The target is a Rieske domain-containing protein from the Microgenomates group.

Target sequence: MKKAAKLSELKDGEVKGVKLNGEEIALYCLGDKVFATSDICTHEQCVISKNYYIDGEEVECTCHGSHFNIKTGENTVPPAAEPLKTYPTKIEGDDVLVES

Starting binder sequence: RIAERVLIQLERFRNDPRMLLDIARYILKRLEKKKDIDEEDADEVKELVDEIDFDVSSGSFSEEDLDEFYEMIKKLIELLD

Predicted complex (target, then binder):
């Protein structure tokens, strides 16, 4: 696992985009837990961390309104027809670690 | 509950043939993942997706065609829940 961000940089209702090993990854904070998905919407490759709205445990890609479950990557509202890739995460102190 | 959320997107994009196609493809892919789906229902959705795809690709798409596809997709949304 690599350090992707500081936990103190993650806020509820915000999405932080990072690059790890050539992959664009979105980071989410839901309560005291962190989740990671691809930062690239599966509909038309919109960058989620720049085009989003958080609705509970889902992220909306605001380009066309696709929704994804943050924990599982499941595409829950069209037009996206494929899930987002998800990544294992770990918190060590103020470090957010991601396995990409 | 999925059906209601998909209907909202269908209403948003009802006059956009490309988005109608994308919504229909979404429905097909979700139905293909359900192991207990009726094969006739899945074939019906696949045929609808193929019809929309052909019409969009050929550029021969009337307002009546849009309304027809909207109504067909609306009926198929009921299969999601």

Every structure here is predicted, and every binding outcome is computed from those structures rather than measured.

The first mutant swaps R to Y at position 18 and D to T at position 22, both in the binder's second helix. R18 forms a salt bridge with target E44, while D22 hydrogen-bonds to target H43 and sits near the like-charged E44. If these swaps are made, the binder is predicted to bind much worse. The mutant has no reliable modelled placement on the target. Losing the polar links may be why, but neither swap can be singled out. The starting design remains the reference.

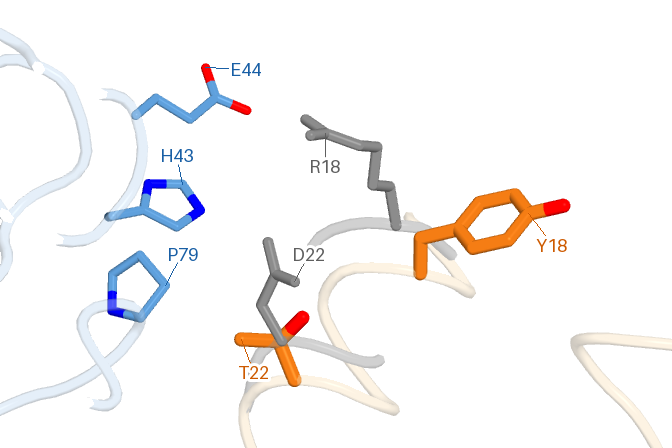
R to Y at position 18 and D to T at position 22 near target H43, E44 and P79, with old side chains gray, new ones orange and target residues blue. The close-ups each come from a single predicted structure, whose polar contacts are dashed; the description keeps to bonds found in a majority of the models.

The binder is altered by Y to F at position 26, in the second helix, where Y26 rests against target N75 and P78 and hydrogen-bonds to the T76 backbone. Its predicted grip is thereby tightened. F26 gives up the hydrogen bond but lies along the target loop from N75 through P78. Without a hydroxyl to accommodate, the ring probably settles more closely. This mutant becomes the reference.

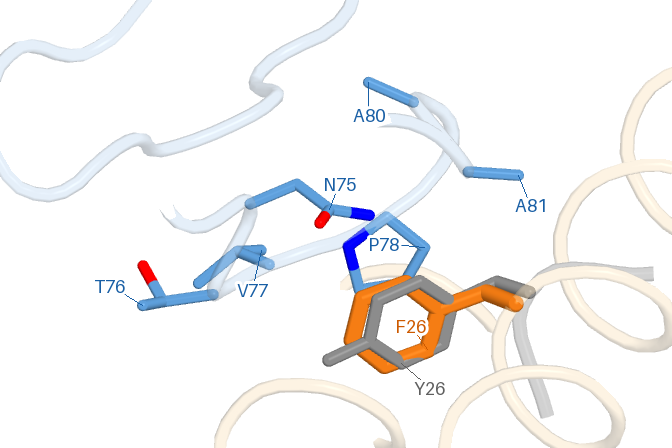
Y to F at position 26, beside target N75 through P78.

Binder R30, a turn farther along, makes a salt bridge with target E74 and a hydrogen bond to the N75 backbone. Swapping R to L at position 30 yields a binder predicted to grip less firmly than the reference. L30 makes no lasting contact, probably because a short, nonpolar side chain offers these polar partners nothing. R30 stays.

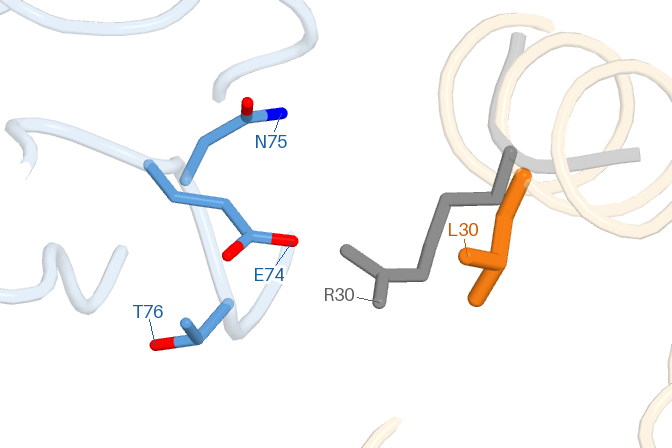
R to L at position 30, near target E74, N75 and T76.

Next come R to K at position 12 and M to F at position 19. Binder R12, in the first helix, leans on target H64 and hydrogen-bonds to its backbone; M19 touches target H43, H64 and P79. With both swaps, the binder is expected to bind worse. K12 only grazes H64, and F19 keeps the histidines but loses P79. Either loss could matter, and neither swap is kept.

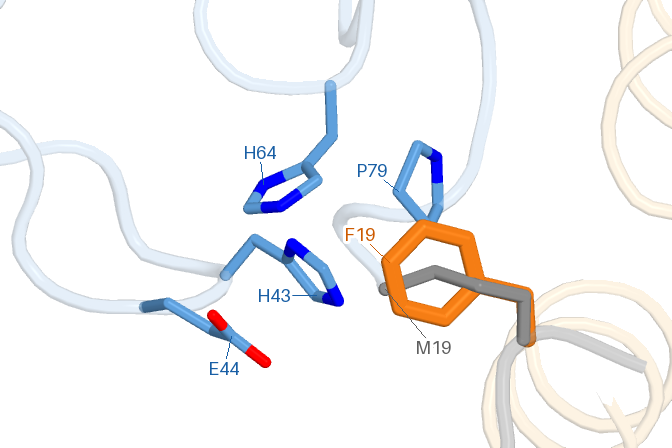
M to F at position 19, among target H43, E44, H64 and P79.

The binder is altered by Q to L at position 9. Q9, in the first helix, hydrogen-bonds to the backbones of target H64 and P78 and lies against V77 and P78. The predicted grip is greatly loosened, and no dependable bound arrangement emerges. Leucine is similar in size but cannot make those bonds, which suggests that the amide anchors the binder between the two target loops. Q9 stays.

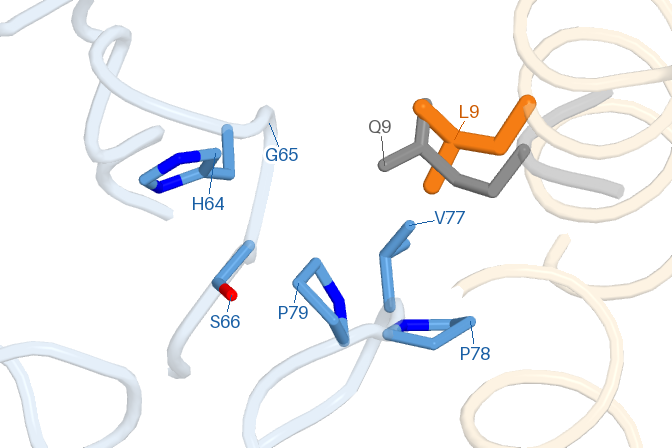
Q to L at position 9, between target H64 through S66 and V77 through P79.

Binder K29 touches target A81 and E82 and forms a salt bridge with the latter. Swapping K to G at position 29 yields a binder predicted to grip about as firmly as the reference. G29 has no persistent contact, while binder D22 picks up contact with target H43. The salt bridge looks dispensable, perhaps because water competes for it. The reference is unchanged.

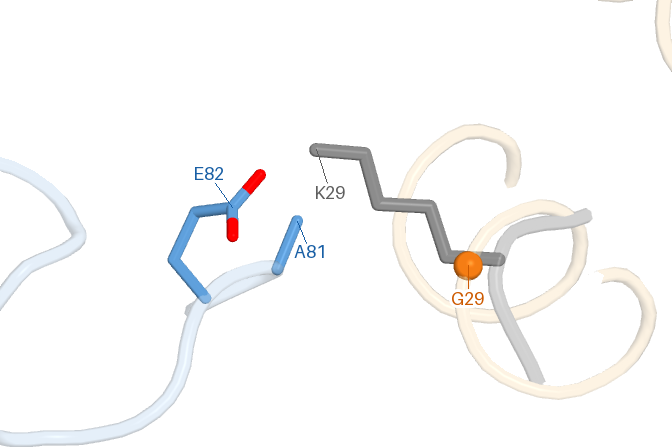
K to G at position 29, near target A81 and E82.

This mutant swaps I to F at position 23 and K to Y at position 29. Binder I23 rests on target P78, and K29 reaches A81 and E82. If both swaps are made, predicted binding is worse. F23 still meets P78, while Y29 moves to target N75 and P83. Binder Q9 gains a hydrogen bond to the target's G65 backbone but no longer nestles against P78. The added bulk may shift the binder, though either ring could be responsible. Both are dropped.

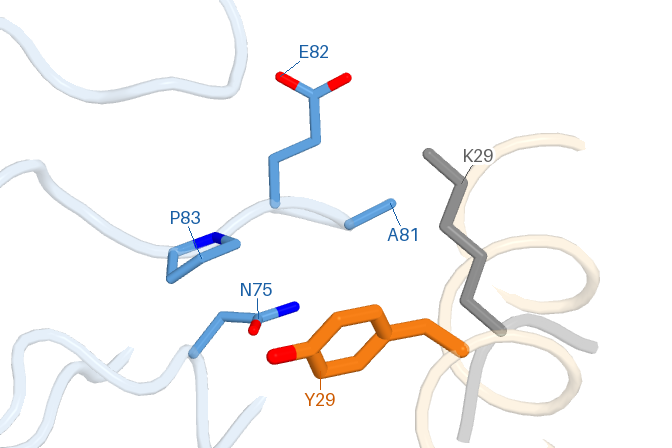
K to Y at position 29, with target N75, A81, E82 and P83.

The first helix is altered by I to M at position 2 and F to Y at position 13. I2 only brushes target T76, and F13 lies against target H64. The binder's modelled grip is thereby tightened. M2 now rests on T76, and Y13 adds a hydrogen bond to the H64 backbone, while binder R12 loses its own bond to that backbone. Either new contact might help. The pair enters the reference.

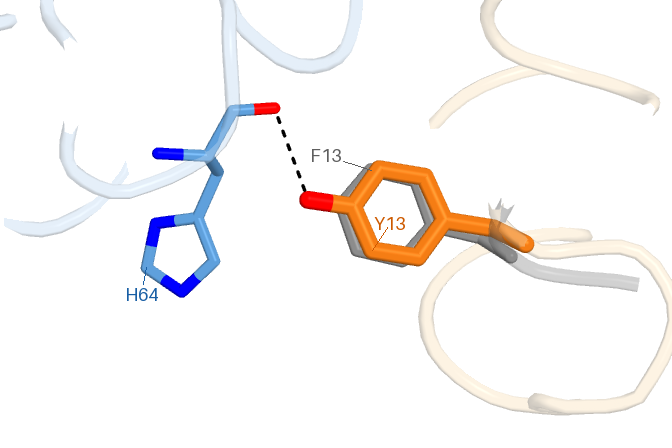
F to Y at position 13, beside target H64.

Swapping I to V at position 23, where the binder touches target P78, yields a mutant expected to grip about as firmly as the reference. V23 still reaches P78, and binder R12 regains its bond to the target's H64 backbone. A slightly smaller aliphatic side chain seems sufficient here. The reference keeps I23.

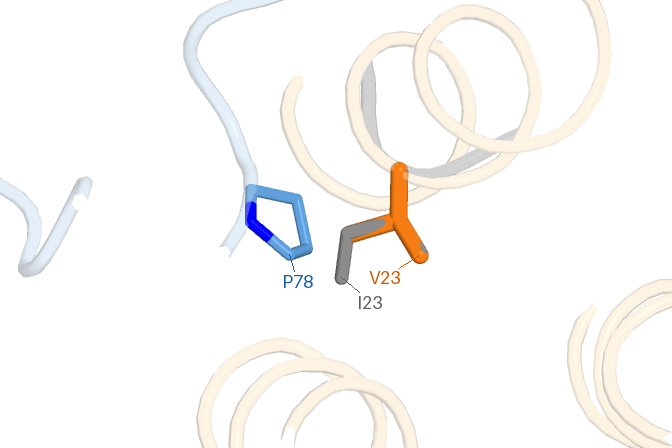
I to V at position 23, beside target P78.

Binder M2 sits against target T76. If M is swapped to N at position 2, the binder is predicted to bind about equally well. N2 holds no regular contact with the target, so touching T76 appears to contribute little. The reference keeps M2.

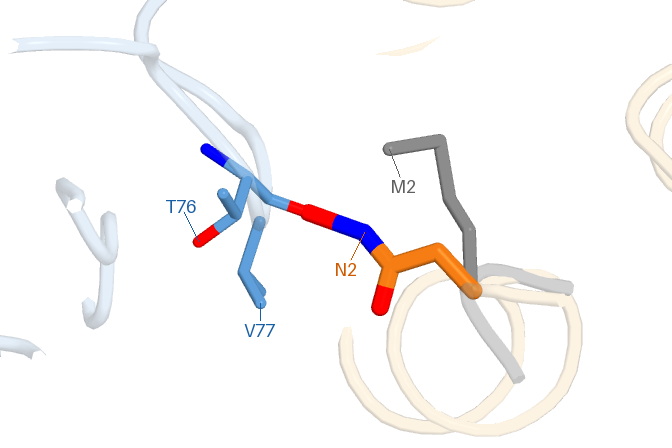
M to N at position 2, near target T76 and V77.

The binder is altered by D to H at position 22. D22 hydrogen-bonds to target H43, touches P79 and lies near the like-charged E44. The computed grip is loosened. H22 keeps the hydrogen bond, touches both H43 and P79, and removes the charge repulsion, so the contacts do not explain the decline. D22 stays.

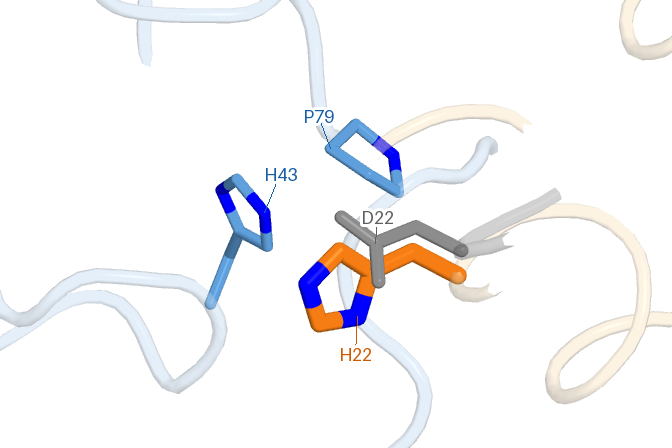
D to H at position 22, beside target H43 and P79.

Now the swaps are R to I at position 5 and K to E at position 33. Binder R5 forms a salt bridge with target E58, hydrogen-bonds to H67 and leans on V77; K33 has no regular partner. The pair yields a binder predicted to grip far less firmly than the reference. I5 retains only V77, E33 makes no stable contact, and binder Q9 slips off target G65. Losing the polar links of R5 is the likeliest cause, though added negative charge facing an acidic surface could contribute. Neither swap is kept.

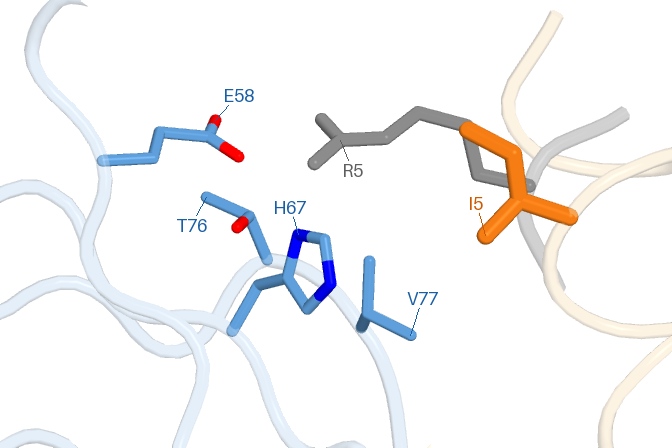
R to I at position 5, with target E58, H67, T76 and V77.

The next mutant swaps F to Y at position 26 and K to R at position 29. Binder F26 covers target N75 through P78, and K29 touches A81 and pairs with E82. With these swaps, the binder is expected to bind worse. R29 reproduces the lysine's contacts, while Y26 regains the T76 backbone bond but loses its close fit against T76 and V77. Given the earlier single swap at position 26, the hydroxyl is the likelier cause. The reference stands.

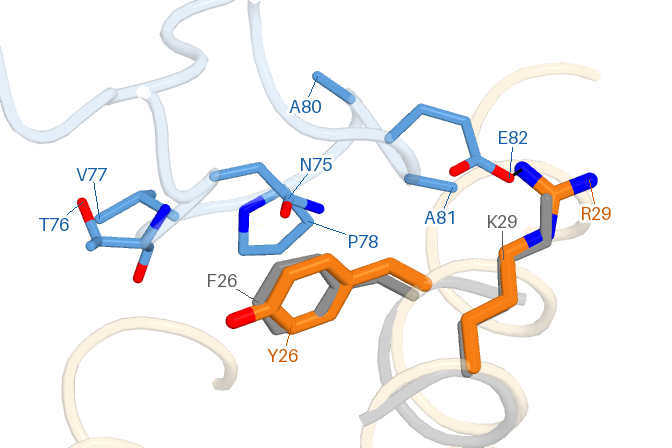
F to Y at position 26 and K to R at position 29, along target N75 through P78 and A80 through E82.

The binder is altered by R to K at position 30, where R30 pairs with target E74 and bonds to the N75 backbone. Its predicted grip is thereby tightened. K30 keeps both links, adds a hydrogen bond to the N75 side chain and rests against that residue, although binder Q9 loses touch with target G65. Lysine seems to fit this spot more neatly while supplying the charge that leucine lacks. This mutant becomes the reference.

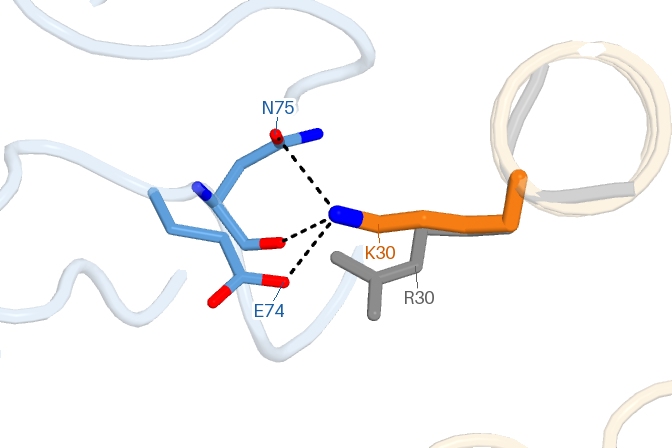
R to K at position 30, beside target E74 and N75.

Here the swaps are V to A at position 6 and V to I at position 56. Binder V6 touches target P78, while V56, in the third helix, has no lasting target contact. Together they yield a binder predicted to grip more firmly than the reference. A6 still meets P78, and I56 stays out of the interface. Binder Q9 regains target G65, and binder D22 loses target P79. Alanine may allow a closer approach, or isoleucine may steady the fold; their effects cannot be separated. Both enter the reference.

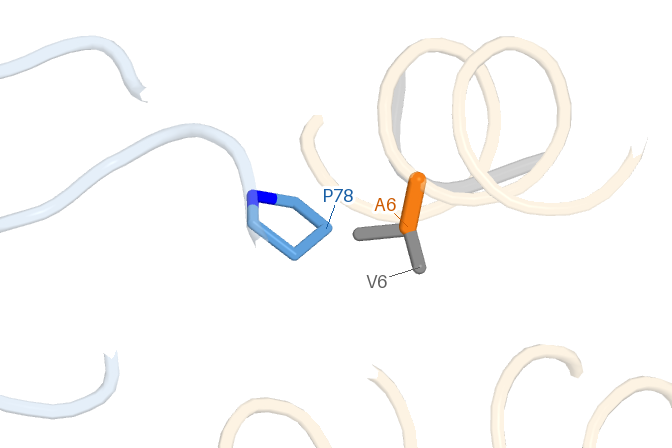
V to A at position 6, beside target P78.

This mutant swaps Q to A at position 9 and Y to R at position 13. Binder Q9 bonds to the target's H64 and P78 backbones and touches G65, V77 and P78; Y13 lies against H64 and bonds to its backbone. If both swaps are made, modelled binding is worse. A9 only touches P78, and R13 keeps the backbone bond without the ring's snug contact. Losing the glutamine's bonds plausibly hurts, as with leucine, but position 13 may share the blame. Neither swap is kept.

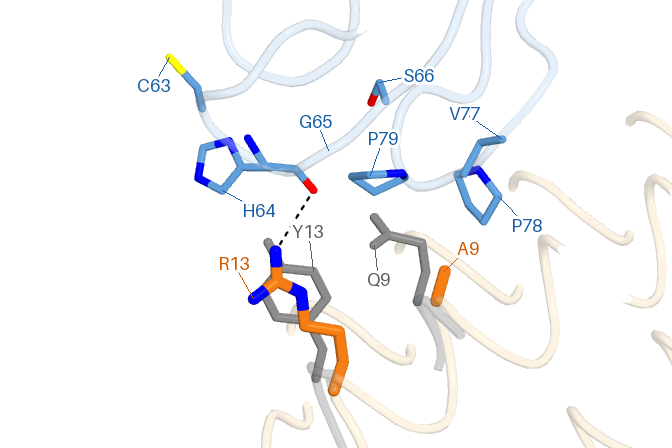
Q to A at position 9 and Y to R at position 13, between target C63 through S66 and V77 through P79.

The binder is altered by Y to F at position 13, where Y13 rests on target H64 and bonds to its backbone. Its predicted grip stays about as it was. F13 keeps the ring contact without the bond, so the hydroxyl seems to add little. Since position 2 also tolerates a swap, the earlier gain from M2 and Y13 cannot be assigned to either. The reference keeps Y13.

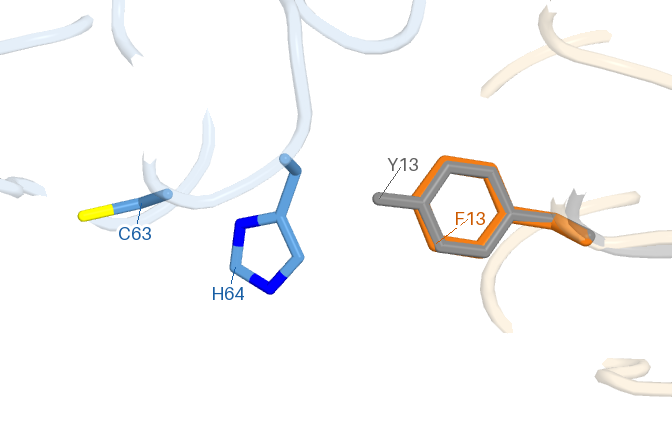
Y to F at position 13, near target C63 and H64.

The best design carries M2, A6, Y13, F26, K30 and I56. It has a confidently modelled interface and is predicted to bind far better than the starting design.

Final binder sequence: RMAERALIQLERYRNDPRMLLDIARFILKKLEKKKDIDEEDADEVKELVDEIDFDISSGSFSEEDLDEFYEMIKKLIELLD

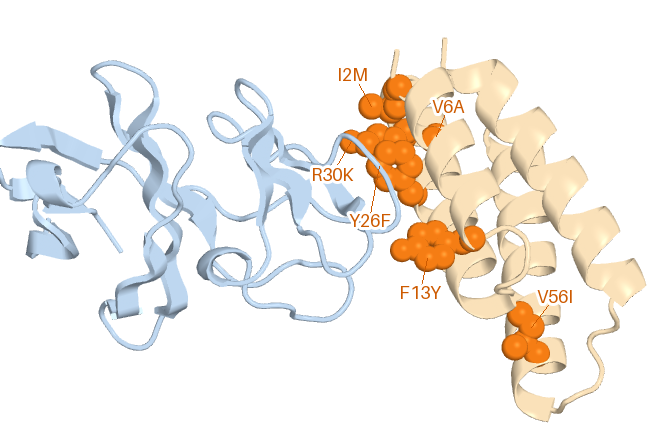
The final complex, with the target pale blue, the binder pale orange and side chains that differ from the start as orange spheres.

For this target, the predictions favor two binder helices that combine polar anchors with nonpolar cover of the target's N75 through P78 loop. The clearest preferences are binder Q9, whose amide bonds to the target's H64 and P78 backbones; F26, a ring without a hydroxyl along that loop; and a positive side chain at position 30, preferably K, facing target E74 and N75. Binder R5 opposite target E58 and M19 against target H43, H64 and P79 also look worth keeping, though both are tested only in paired swaps.

Around these, the predictions favor small or medium aliphatic side chains at binder positions 6 and 23 against target P78, F or Y at position 13 against target H64, and D over H at position 22 beside target H43. Binder positions 2 and 29 can lose their contacts at little predicted cost. The swaps to avoid are those that put a nonpolar side chain in place of a polar anchor at position 9 or 30, and probably 5; added aromatic bulk at positions 18, 19, 23 and 29 also calls for caution, since it appears only in paired swaps predicted to weaken binding.